# Designing an antibody Fv against a DUF4430 domain-containing protein

Our target was a DUF4430 domain-containing protein from Entelegynae, possibly just one domain of it.

Target sequence: MRVQYSLNIGDEKDIVHTIFLRVPGNITVFEVMQLAQDADAKYKFQGKKMREQLLIYDIAGITNDFEDGKFWLLYVGKDAESMRYTNESPDKIALQDGTHIVMWYKKAHI

Starting Fv, with each chain numbered sequentially: VH: EVKLEESGGGLVQPGGSMKLSCVASRFFSKQPFFNWVRQSPEKGLEWVAQIMVTPYSVATHYAESVKGRFTISRDDSKSSVYLQMNNLRAEDTGIYYCTGTHYDNWGQGTLVTVSA VL: DIVMTQAAPSVPVTPGESVSISCRSSKSLDEKYEDLSLYWFLQRPGQSPQLLIYRISKRFSGVPDRFSGSGSGTAFTLRISRVEAEDVGVYYCMQDDDDTATFGAGTKLELK

Predicted starting complex, target first:
């Protein structure tokens, strides 16, 4: 299964990093993130597993900042036009061949 | 890195109440989690409570031994985390530490003694 | 709650030796999450605990590379190569899982 995983940093995508992965079938966004960080340290992340959700709060040394309202937000889709924000836990989002995953550090409402 | 200082400990009677404070002098808004951890000779280190911020909510979690009696809270304007402790018992005696995310930074601790 | 067991209450060591400190959990963690949940701490006499290892094997900033962590399932190990006098203190493992956290009872490292 082929997936694309990108980090977008800044409201205007000031910095964009992309990795292409060939992964096993029937895996989640979280497992893609784990494979990505093992392949390239740029994708290193910190997460907290809770009973009902998995929170990703730091990627590439960039931490959620609740005073500035900046958070890592998850988008999933087949291409740029189909990218949709989701608040679903990354460990519960199953993927299909050709899926694009974006973690985007930007201002958000909370 | 975050720098933490606990305060508010002291002597209290069983059944009494006490409020602990933890002030973060830097980087409060970059701490997704704060924890209270206590230490006693009988139980060693014991995690007590956690407060966290997500894009959607503020969530709290408690050790079973303190659930219903303790409340963790935060005040962003004062860069502070609190632990309200009610109906205190002798087994709540110990040094209470505030910690940051990943338990990476610890304050010096504040002593709570629950004794008749 | 998970129980974290450190079977050895103390370990005597000569400076320059290597030592391993063991920690066991009362249940096996889901393999895909376990590396998010396991920590090692050192508490030197008269000091607050300090983080050494997170995510089973990742050294915290400023921790010397003579400290290493490993393990999976229910069995975890902290290894200290070439022990120095400053390494004296109590070592704790901790698991943070499913909204709670649990420490082991600690293992005291003592110079012979």
């Amino acid at each position: 299964m082929r997936v694309q995983y990108s980090l977008n940093i800044g409201d205007e995508k000031d910095i964009v990093h992309t990795i292409f992965l060939r992964v096993p079938g029937n895996i989640t966004v979280f497992e893609v993130m784990q494979l990505a960080q093992d392949a390239d340290a740029k994708y290193k992340f910190q997460g907290k597993k809770m009973r009902e959700q998995l929170l990703i709060y730091d990627i590439a040394g960039i931490t959620n900042d609740f005073e500035d309202g900046k958070f890592w937000l998850l988008y999933v889709g087949k291409d740029a036009e189909s990218m949709r924000y989701t608040n679903e836990s990354p460990d519960k989002i199953a993927l299909q061949d050709g899926t694009h995953i974006v973690m985007w550090y930007k201002k958000a409402h909370i | 890195e975050v720098k933490l200082e606990e305060s508010g400990g002291g002597l209290v009677q069983p059944g009494g109440s006490m409020k602990l404070s933890c002030v973060a002098s830097r980087f409060f808004s970059k701490q997704p989690f704060f924890n209270w951890v206590r230490q006693s000779p009988e139980k060693g280190l014991e995690w007590v409570a956690q407060i966290m911020v997500t894009p959607y909510s503020v969530a709290t979690h408690y050790a079973e031994s303190v659930k219903g009696r303790f409340t963790i809270s935060r005040d962003d304007s004062k860069s502070s985390v609190y632990l309200q402790m009610n109906n205190l018992r002798a087994e709540d005696t110990g040094i209470y530490y505030c910690t940051g995310t990943h338990y990476d930074n610890w304050g010096q601790g504040t002593l709570v003694t629950v004794s008749a | 709650d998970i129980v974290m067991t450190q079977a050895a209450p103390s370990v005597p060591v000569t400076p320059g030796e290597s030592v391993s400190i063991s920690c066991r959990s009362s249940k096996s963690l889901d393999e895909k999450y376990e590396d998010l949940s396991l920590y090692w701490f050192l508490q030197r006499p008269g000091q607050s605990p300090q983080l050494l290892i997170y995510r089973i094997s990742k050294r915290f900033s400023g921790v010397p590379d003579r400290f290493s962590g490993s393990g999976s399932g229910t069995a975890f190990t902290l290894r200290i190569s070439r022990v120095e006098a400053e390494d004296v203190g109590v070592y704790y493992c901790m698991q943070d899982d499913d909204d709670t956290a649990t420490f082991g009872a600690g293992t005291k490292l003592e110079l012979k």

Every structure and verdict here reflects how a prediction model saw the interface, and none was measured in a lab.

## Round 1

When heavy Phe33Ile and light Asp98Glu were introduced, predicted binding weakened. Heavy Ile33 still lay against target Lys48 and Tyr57, but without an aromatic face to offer them. Light Glu98 kept its charge, yet traded a salt bridge with target Lys49 for a backbone hydrogen bond to target Lys48. Either change could have been costly. The starting Fv remained the template, meaning the best design so far.

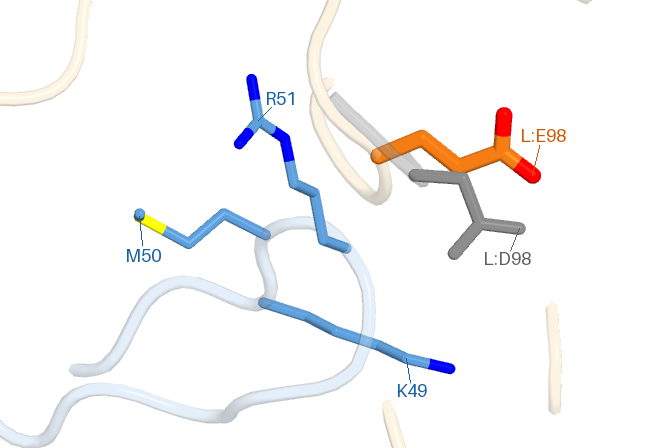
Light Asp98Glu beside target Lys49, Met50 and Arg51, with the old side chain gray, the new one orange and the target's residues blue. Only one of the repeated predictions is pictured each time, with dashes for its possible hydrogen bonds; only those that persist from model to model count as bonds in the text.

## Round 2

Next came heavy Ser29Ile and light Leu36Lys: predicted binding went down sharply. The model could not place this variant reliably, so we had only the old contacts to reason from. Heavy Ser29, in CDR-H1, had hydrogen-bonded to target Asp65 and paired backbones with target Phe66, while light Leu36 had rested on target Phe30. Removing a hydroxyl from a polar site and putting a charge on a hydrophobic one were both plausible liabilities. We kept the template.

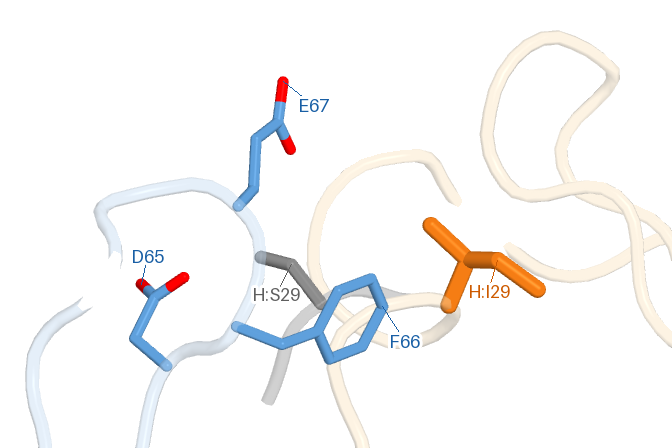
Heavy Ser29Ile, overlaid on the template's pose, near target Asp65, Phe66 and Glu67.

## Round 3

As the model saw it, heavy Phe28Tyr with light Lys32Met was a large loss for binding. Heavy Phe28 had leaned on target Phe66, and light Lys32 had made a backbone hydrogen bond to target Gln34. In principle, both contacts could have survived these substitutions. With no trustworthy complex to inspect, the drop went unexplained, and the template stood.

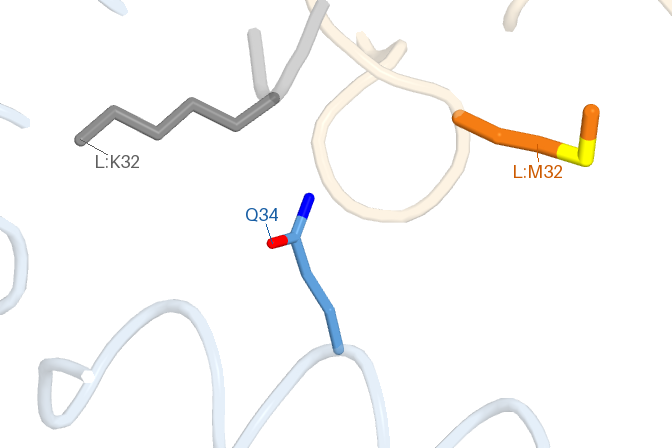
Light Lys32Met, superimposed on the template's pose, beside target Gln34.

## Round 4

Once heavy Lys30Tyr and heavy Phe33Leu went ahead, the template was predicted to be the better binder by far, and it stayed. Again the variant's placement was uncertain. Heavy Lys30 had sat against target Asp65, a natural partner for a positive charge. Heavy position 33 lost its ring, as in round 1, hinting that target Lys48 and Tyr57 preferred an aromatic neighbor.

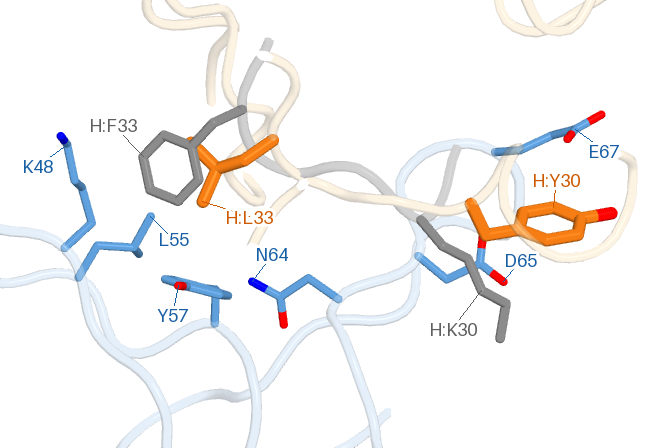
Heavy Lys30Tyr and Phe33Leu among target Lys48, Tyr57, Asp65 and nearby residues.

## Round 5

With heavy Pro32Arg and heavy Pro55Ser in the binder, modelled binding weakened greatly. Heavy Pro32 had nestled against target Tyr57 and Thr63, and heavy Pro55, in CDR-H2, against target Phe71. No dependable structure emerged, but arginine may have been too bulky, and serine offered little to an aromatic ring. Losing the prolines may also have loosened both loops. Neither mutation was kept.

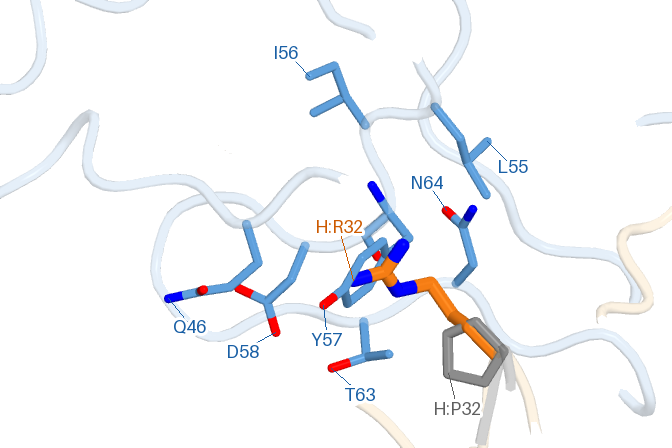
Heavy Pro32Arg, laid onto the template's pose, near target Leu55, Tyr57, Thr63 and Asn64.

## Round 6

On to light Leu38Phe and light Asp97Tyr: predicted binding went up. Light position 38 made no consistent target contact before or after. In CDR-L3, light Asp97 had only grazed target Lys49, whereas the tyrosine settled against it, plausibly because a ring suits lysine's long hydrocarbon stem. Light Asp98 gave up its salt bridge to that lysine, but it and light Asp96 gained backbone hydrogen bonds to target Lys48. The tyrosine was the more visible contributor, although we could not exclude an indirect effect of the phenylalanine. Both entered the template.

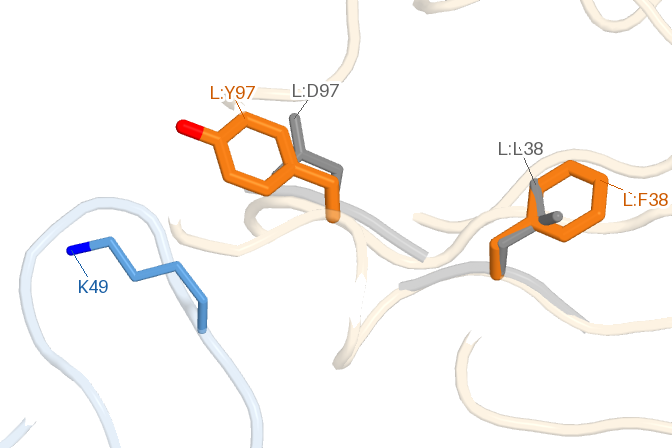
Light Asp97Tyr and Leu38Phe, shown with target Lys49.

## Round 7

In the model's view, heavy Tyr56Gly with light Lys32Arg was a non-event for binding. Heavy Tyr56 had hydrogen-bonded to target Tyr85 and also touched target Asn87 and Ile110, while glycine merely brushed that isoleucine. Light position 32 stayed at the fringe of target Phe30 and Gln34. Apparently the tyrosine's contacts were worth less than they looked, unless the arginine compensated. The template was unchanged.

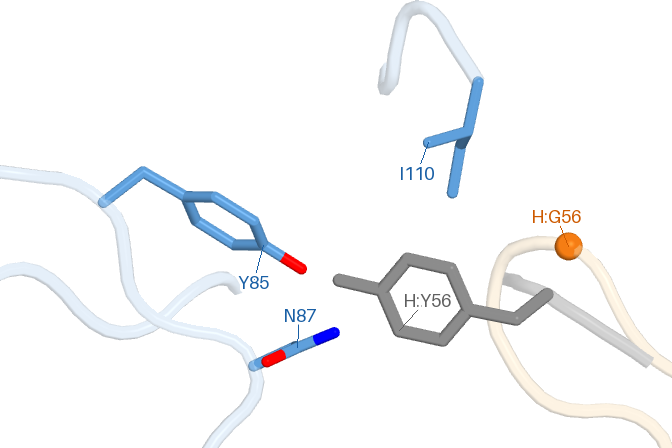
Heavy Tyr56Gly opposite target Tyr85, Asn87 and Ile110.

## Round 8

After heavy Phe28Lys and heavy Pro32Leu went in, the template remained the better predicted binder. Heavy position 28 left target Phe66 for Glu67, and heavy Leu32 kept target Tyr57 but exchanged Thr63 for Asn64. More tellingly, the neighboring heavy Ser29 lost its hydrogen bonds to target Asp65 and Phe66. I took this to mean that CDR-H1 had shifted, and that a new contact between heavy Val53 and target Phe66 was poor compensation.

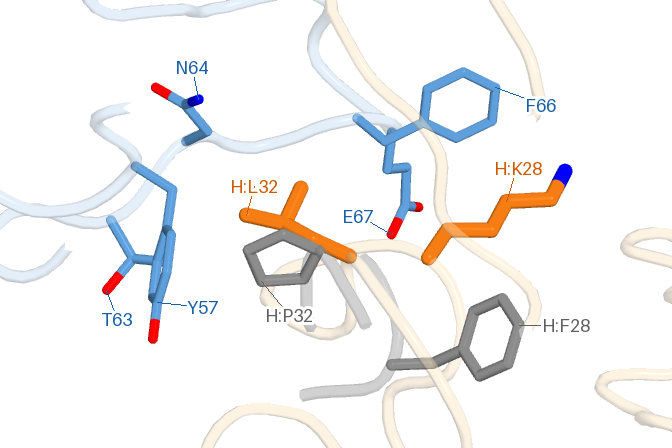
Heavy Pro32Leu and Phe28Lys with target Tyr57, Thr63, Asn64, Phe66 and Glu67.

## Round 9

When we introduced heavy Tyr56Asp and light Leu36Tyr, computed binding weakened. The aspartate hardly reached target Tyr85 and Asn87. Light Leu36 had fitted against target Phe30 and Gly47, but the larger tyrosine found no stable contact. Light Arg55 also lost its hydrogen bond to the backbone of target Phe45, and CDR-L3 loosened from target Lys48 and Lys49. Since glycine had been tolerated at heavy position 56, I suspected the light-chain mutation, though the added charge could also have hurt. We discarded both.

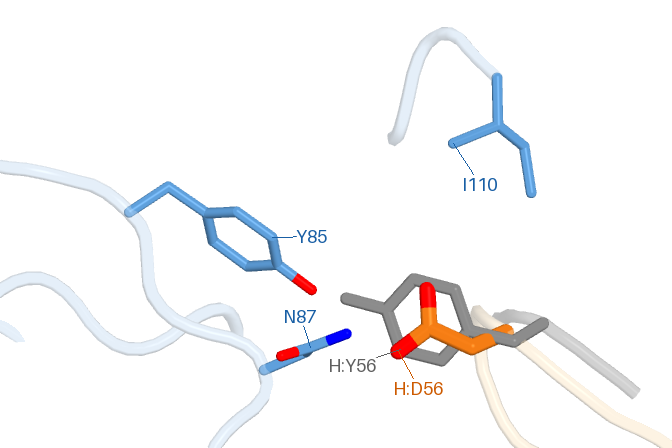
Heavy Tyr56Asp facing target Tyr85, Asn87 and Ile110.

## Round 10

Then heavy Pro32Val and heavy His102Gly: predicted binding went up. Heavy Val32 held on to target Tyr57 and let go of Thr63. In CDR-H3, glycine surrendered the histidine's contact with target Gln46 and its hydrogen bond to Tyr57. Elsewhere, however, heavy Lys30 formed a salt bridge with target Asp65, and heavy Met52 reached target Lys48. Perhaps these changes let the heavy loops settle more comfortably. The pair became part of the template.

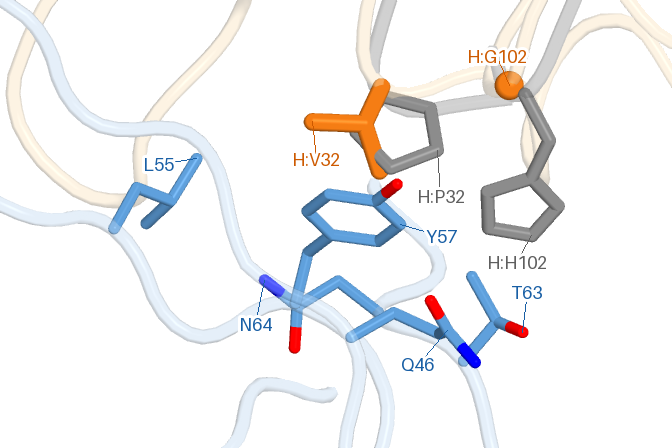
Heavy Pro32Val and His102Gly around target Gln46, Leu55, Tyr57 and Thr63.

## Round 11

By the model's reckoning, heavy Val32Leu with light Asp99Gln was a major loss for binding. The leucine added a contact with target Leu55, but its neighbor, heavy Phe33, came away from target Tyr57, suggesting crowding. Light Asp99 had gripped target Arg51 through a salt bridge and a hydrogen bond to its backbone, and neutral glutamine kept neither. A new salt bridge from light Asp96 to target Lys48 evidently did not make up for this, so the template held.

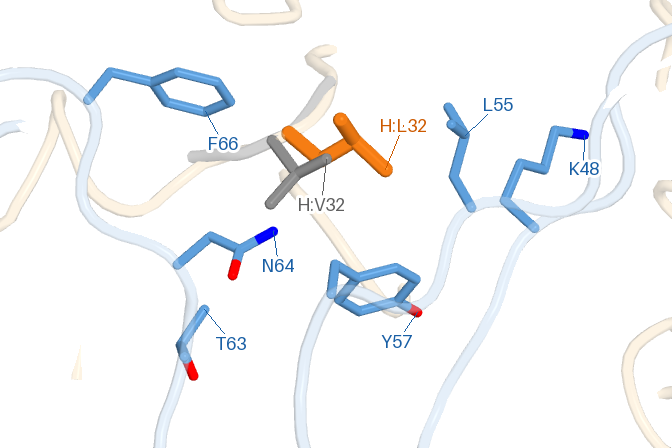
Heavy Val32Leu near target Lys48, Leu55, Tyr57 and Phe66.

## Round 12

With heavy Gly102Lys and light Asp99Gly in place, the template was still expected to bind better, and we retained it. The lysine restored contact with target Gln46 and Tyr57. Glycine, though, abandoned target Arg51, and light Asp96 and Asp98 lost their backbone hydrogen bonds to target Lys48, even as the former gained a salt bridge there. Together with round 11, this suggested that light Asp99 helped anchor CDR-L3.

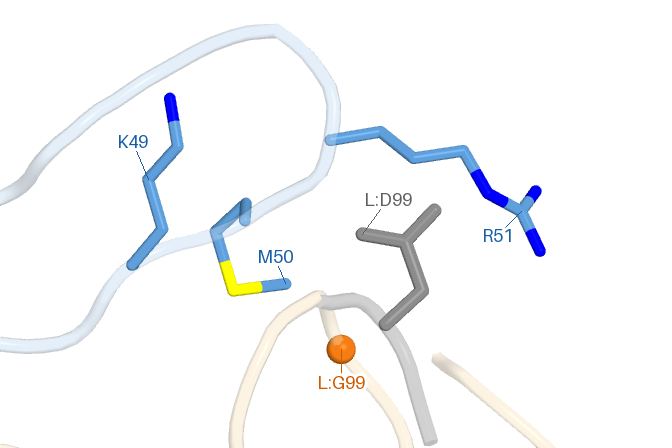
Light Asp99Gly alongside target Lys49, Met50 and Arg51.

## Round 13

When heavy Ser29Arg and light Asp98Tyr were introduced, predicted binding weakened. The arginine preserved the backbone pairing with target Phe66 but lost serine's hydrogen bonds to target Asp65 and Glu67, despite its complementary charge. Heavy Phe28, Arg74 and Asp76 all slipped off target Phe66. Light Tyr98 spread across target Lys49, Met50 and Arg51, but forfeited the salt bridge and hydrogen bond that aspartate had been making with that arginine. At both sites, bulk seemed a poor substitute for short polar contacts. Neither mutation went forward.

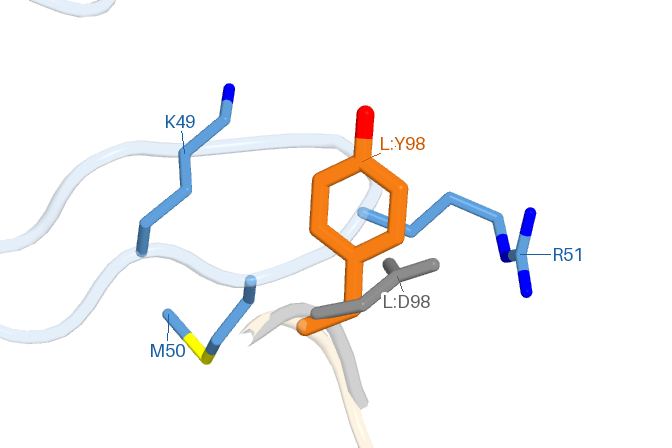
Light Asp98Tyr next to target Lys49, Met50 and Arg51.

## Round 14

Now heavy Met52Ile and heavy Gly102Arg: modelled binding went up. The isoleucine stayed against target Lys48 and Met50 while releasing Leu55, and the arginine only skimmed target Gln46 and Tyr57. Nearby, heavy Pro55 gained target Leu73 and heavy His61 gained target Met50. A stiffer, branched side chain may have seated CDR-H2 better on this hydrophobic surface, although the arginine's share was unknown. Both joined the template.

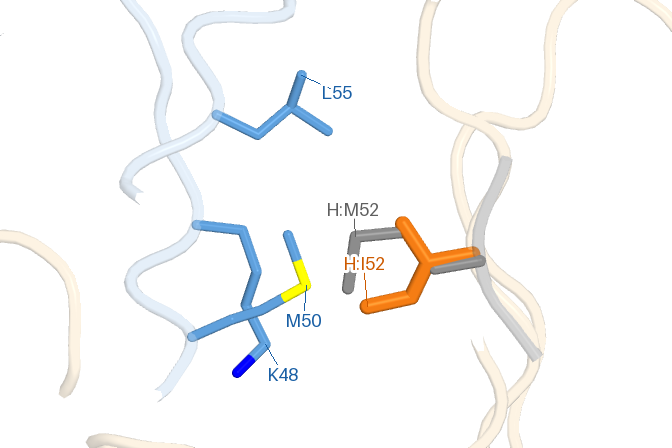
Heavy Met52Ile with target Lys48, Met50 and Leu55.

## Round 15

As the model read it, heavy Ser29Gln with light Asp96Asn was a loss for binding. Glutamine retained a contact with target Glu67 but none of serine's hydrogen bonds, including the backbone pairing with target Phe66. Light Asn96 lost its hold on target Lys48, and its neighbors, light Tyr97 and Asp98, lost contacts with target Lys49. Even these modest polar changes appeared to unsettle their loops. The template stayed.

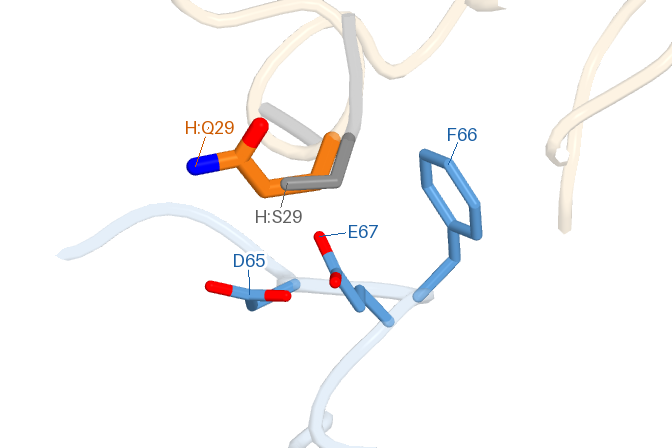
Heavy Ser29Gln beside target Asp65, Phe66 and Glu67.

## Round 16

When heavy Val32Thr and heavy Phe33Trp went ahead, the template was outperformed in predicted binding. Threonine, much like valine in shape, remained against target Tyr57. Heavy Phe33 had by now been touching only that tyrosine, whereas tryptophan spanned it and target Lys48. The broader ring was my likeliest explanation, and it fitted the poor showing of the variants carrying isoleucine or leucine there. The gain came although heavy Lys30 lost its salt bridge and heavy Ile52 left target Lys48. We carried both mutations forward.

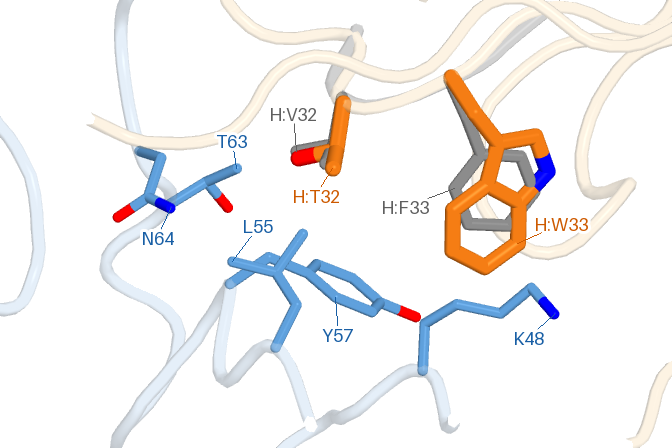
Heavy Val32Thr and Phe33Trp against target Lys48, Leu55 and Tyr57.

## Round 17

With heavy Thr32Phe and light Asp98Glu introduced, computed binding weakened. The phenylalanine reached beyond target Tyr57 to Thr63, Asn64 and Phe66. Meanwhile heavy Phe28 lost target Phe66, heavy Ile52 lost target Leu55, and heavy Pro55 lost target Leu73. Light Glu98 kept its backbone hydrogen bonds and added target Met50. The large ring probably displaced its neighbors, though this same glutamate had also featured in the decline of round 1. We left the template as it was.

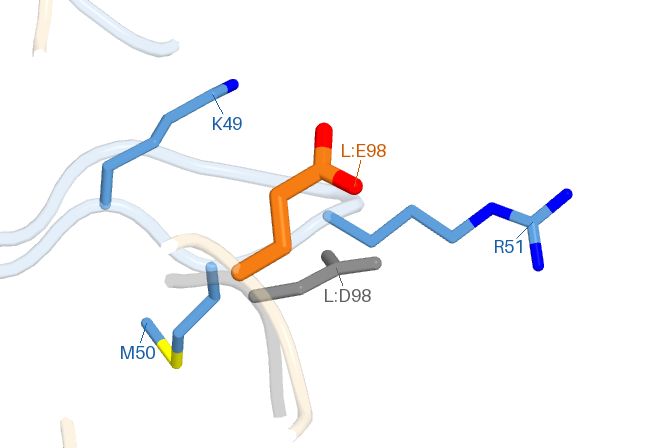
Light Asp98Glu set against target Lys49, Met50 and Arg51.

## The final design and what the target wanted

The best design came from round 16. It carried heavy Pro32Thr, Phe33Trp, Met52Ile and His102Arg, with light Leu38Phe and Asp97Tyr. It was predicted to bind far better than the starting Fv, and its interface was modelled with confidence.

Final sequence: VH: EVKLEESGGGLVQPGGSMKLSCVASRFFSKQTWFNWVRQSPEKGLEWVAQIIVTPYSVATHYAESVKGRFTISRDDSKSSVYLQMNNLRAEDTGIYYCTGTRYDNWGQGTLVTVSA VL: DIVMTQAAPSVPVTPGESVSISCRSSKSLDEKYEDLSFYWFLQRPGQSPQLLIYRISKRFSGVPDRFSGSGSGTAFTLRISRVEAEDVGVYYCMQDYDDTATFGAGTKLELK

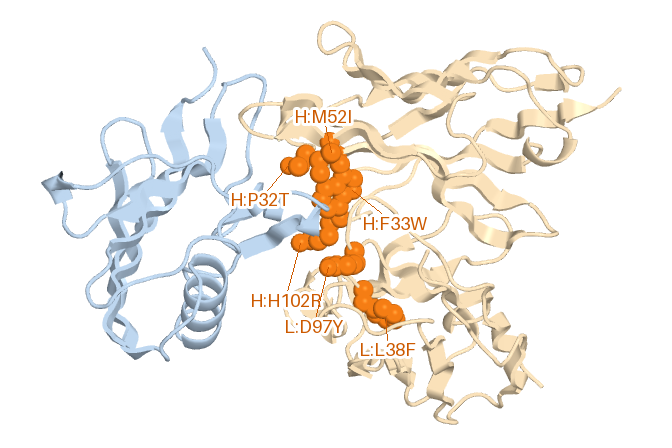
The whole final complex, with the target pale blue, the binder pale orange and side chains that differ from the start as orange spheres.

Because mutations always came in pairs, the preferences at single positions remained inferences. In CDR-H1, the predictions favored heavy Phe28 against target Phe66, small polar Ser29 hydrogen-bonding to the target's Asp65 and Phe66, and Lys30 beside target Asp65. Target Tyr57 seemed best served by compact valine or threonine at heavy position 32, and by a broad aromatic at 33 that also covered target Lys48. In CDR-H2, heavy Ile52 and Pro55 supplied nonpolar surfaces for target Met50, Leu55, Phe71 and Leu73. Heavy positions 56 and 102 looked less essential, since each tolerated glycine.

On the light chain, the predictions favored Leu36 against target Phe30, beside the untested light Tyr33. The target's basic stretch from Lys48 to Arg51 was best matched by aspartates at light 96, 98 and 99, which provided hydrogen bonds and opposite charge, with light Tyr97 lying along target Lys49.

The predictions argued against anything larger than serine at heavy 29, against leucine, phenylalanine or arginine at heavy 32, and against losing the ring at heavy 33. They also disfavored replacing light Leu36 or those remaining CDR-L3 aspartates. Above all, they gave little reward for extra contacts that came at the cost of the anchors next door.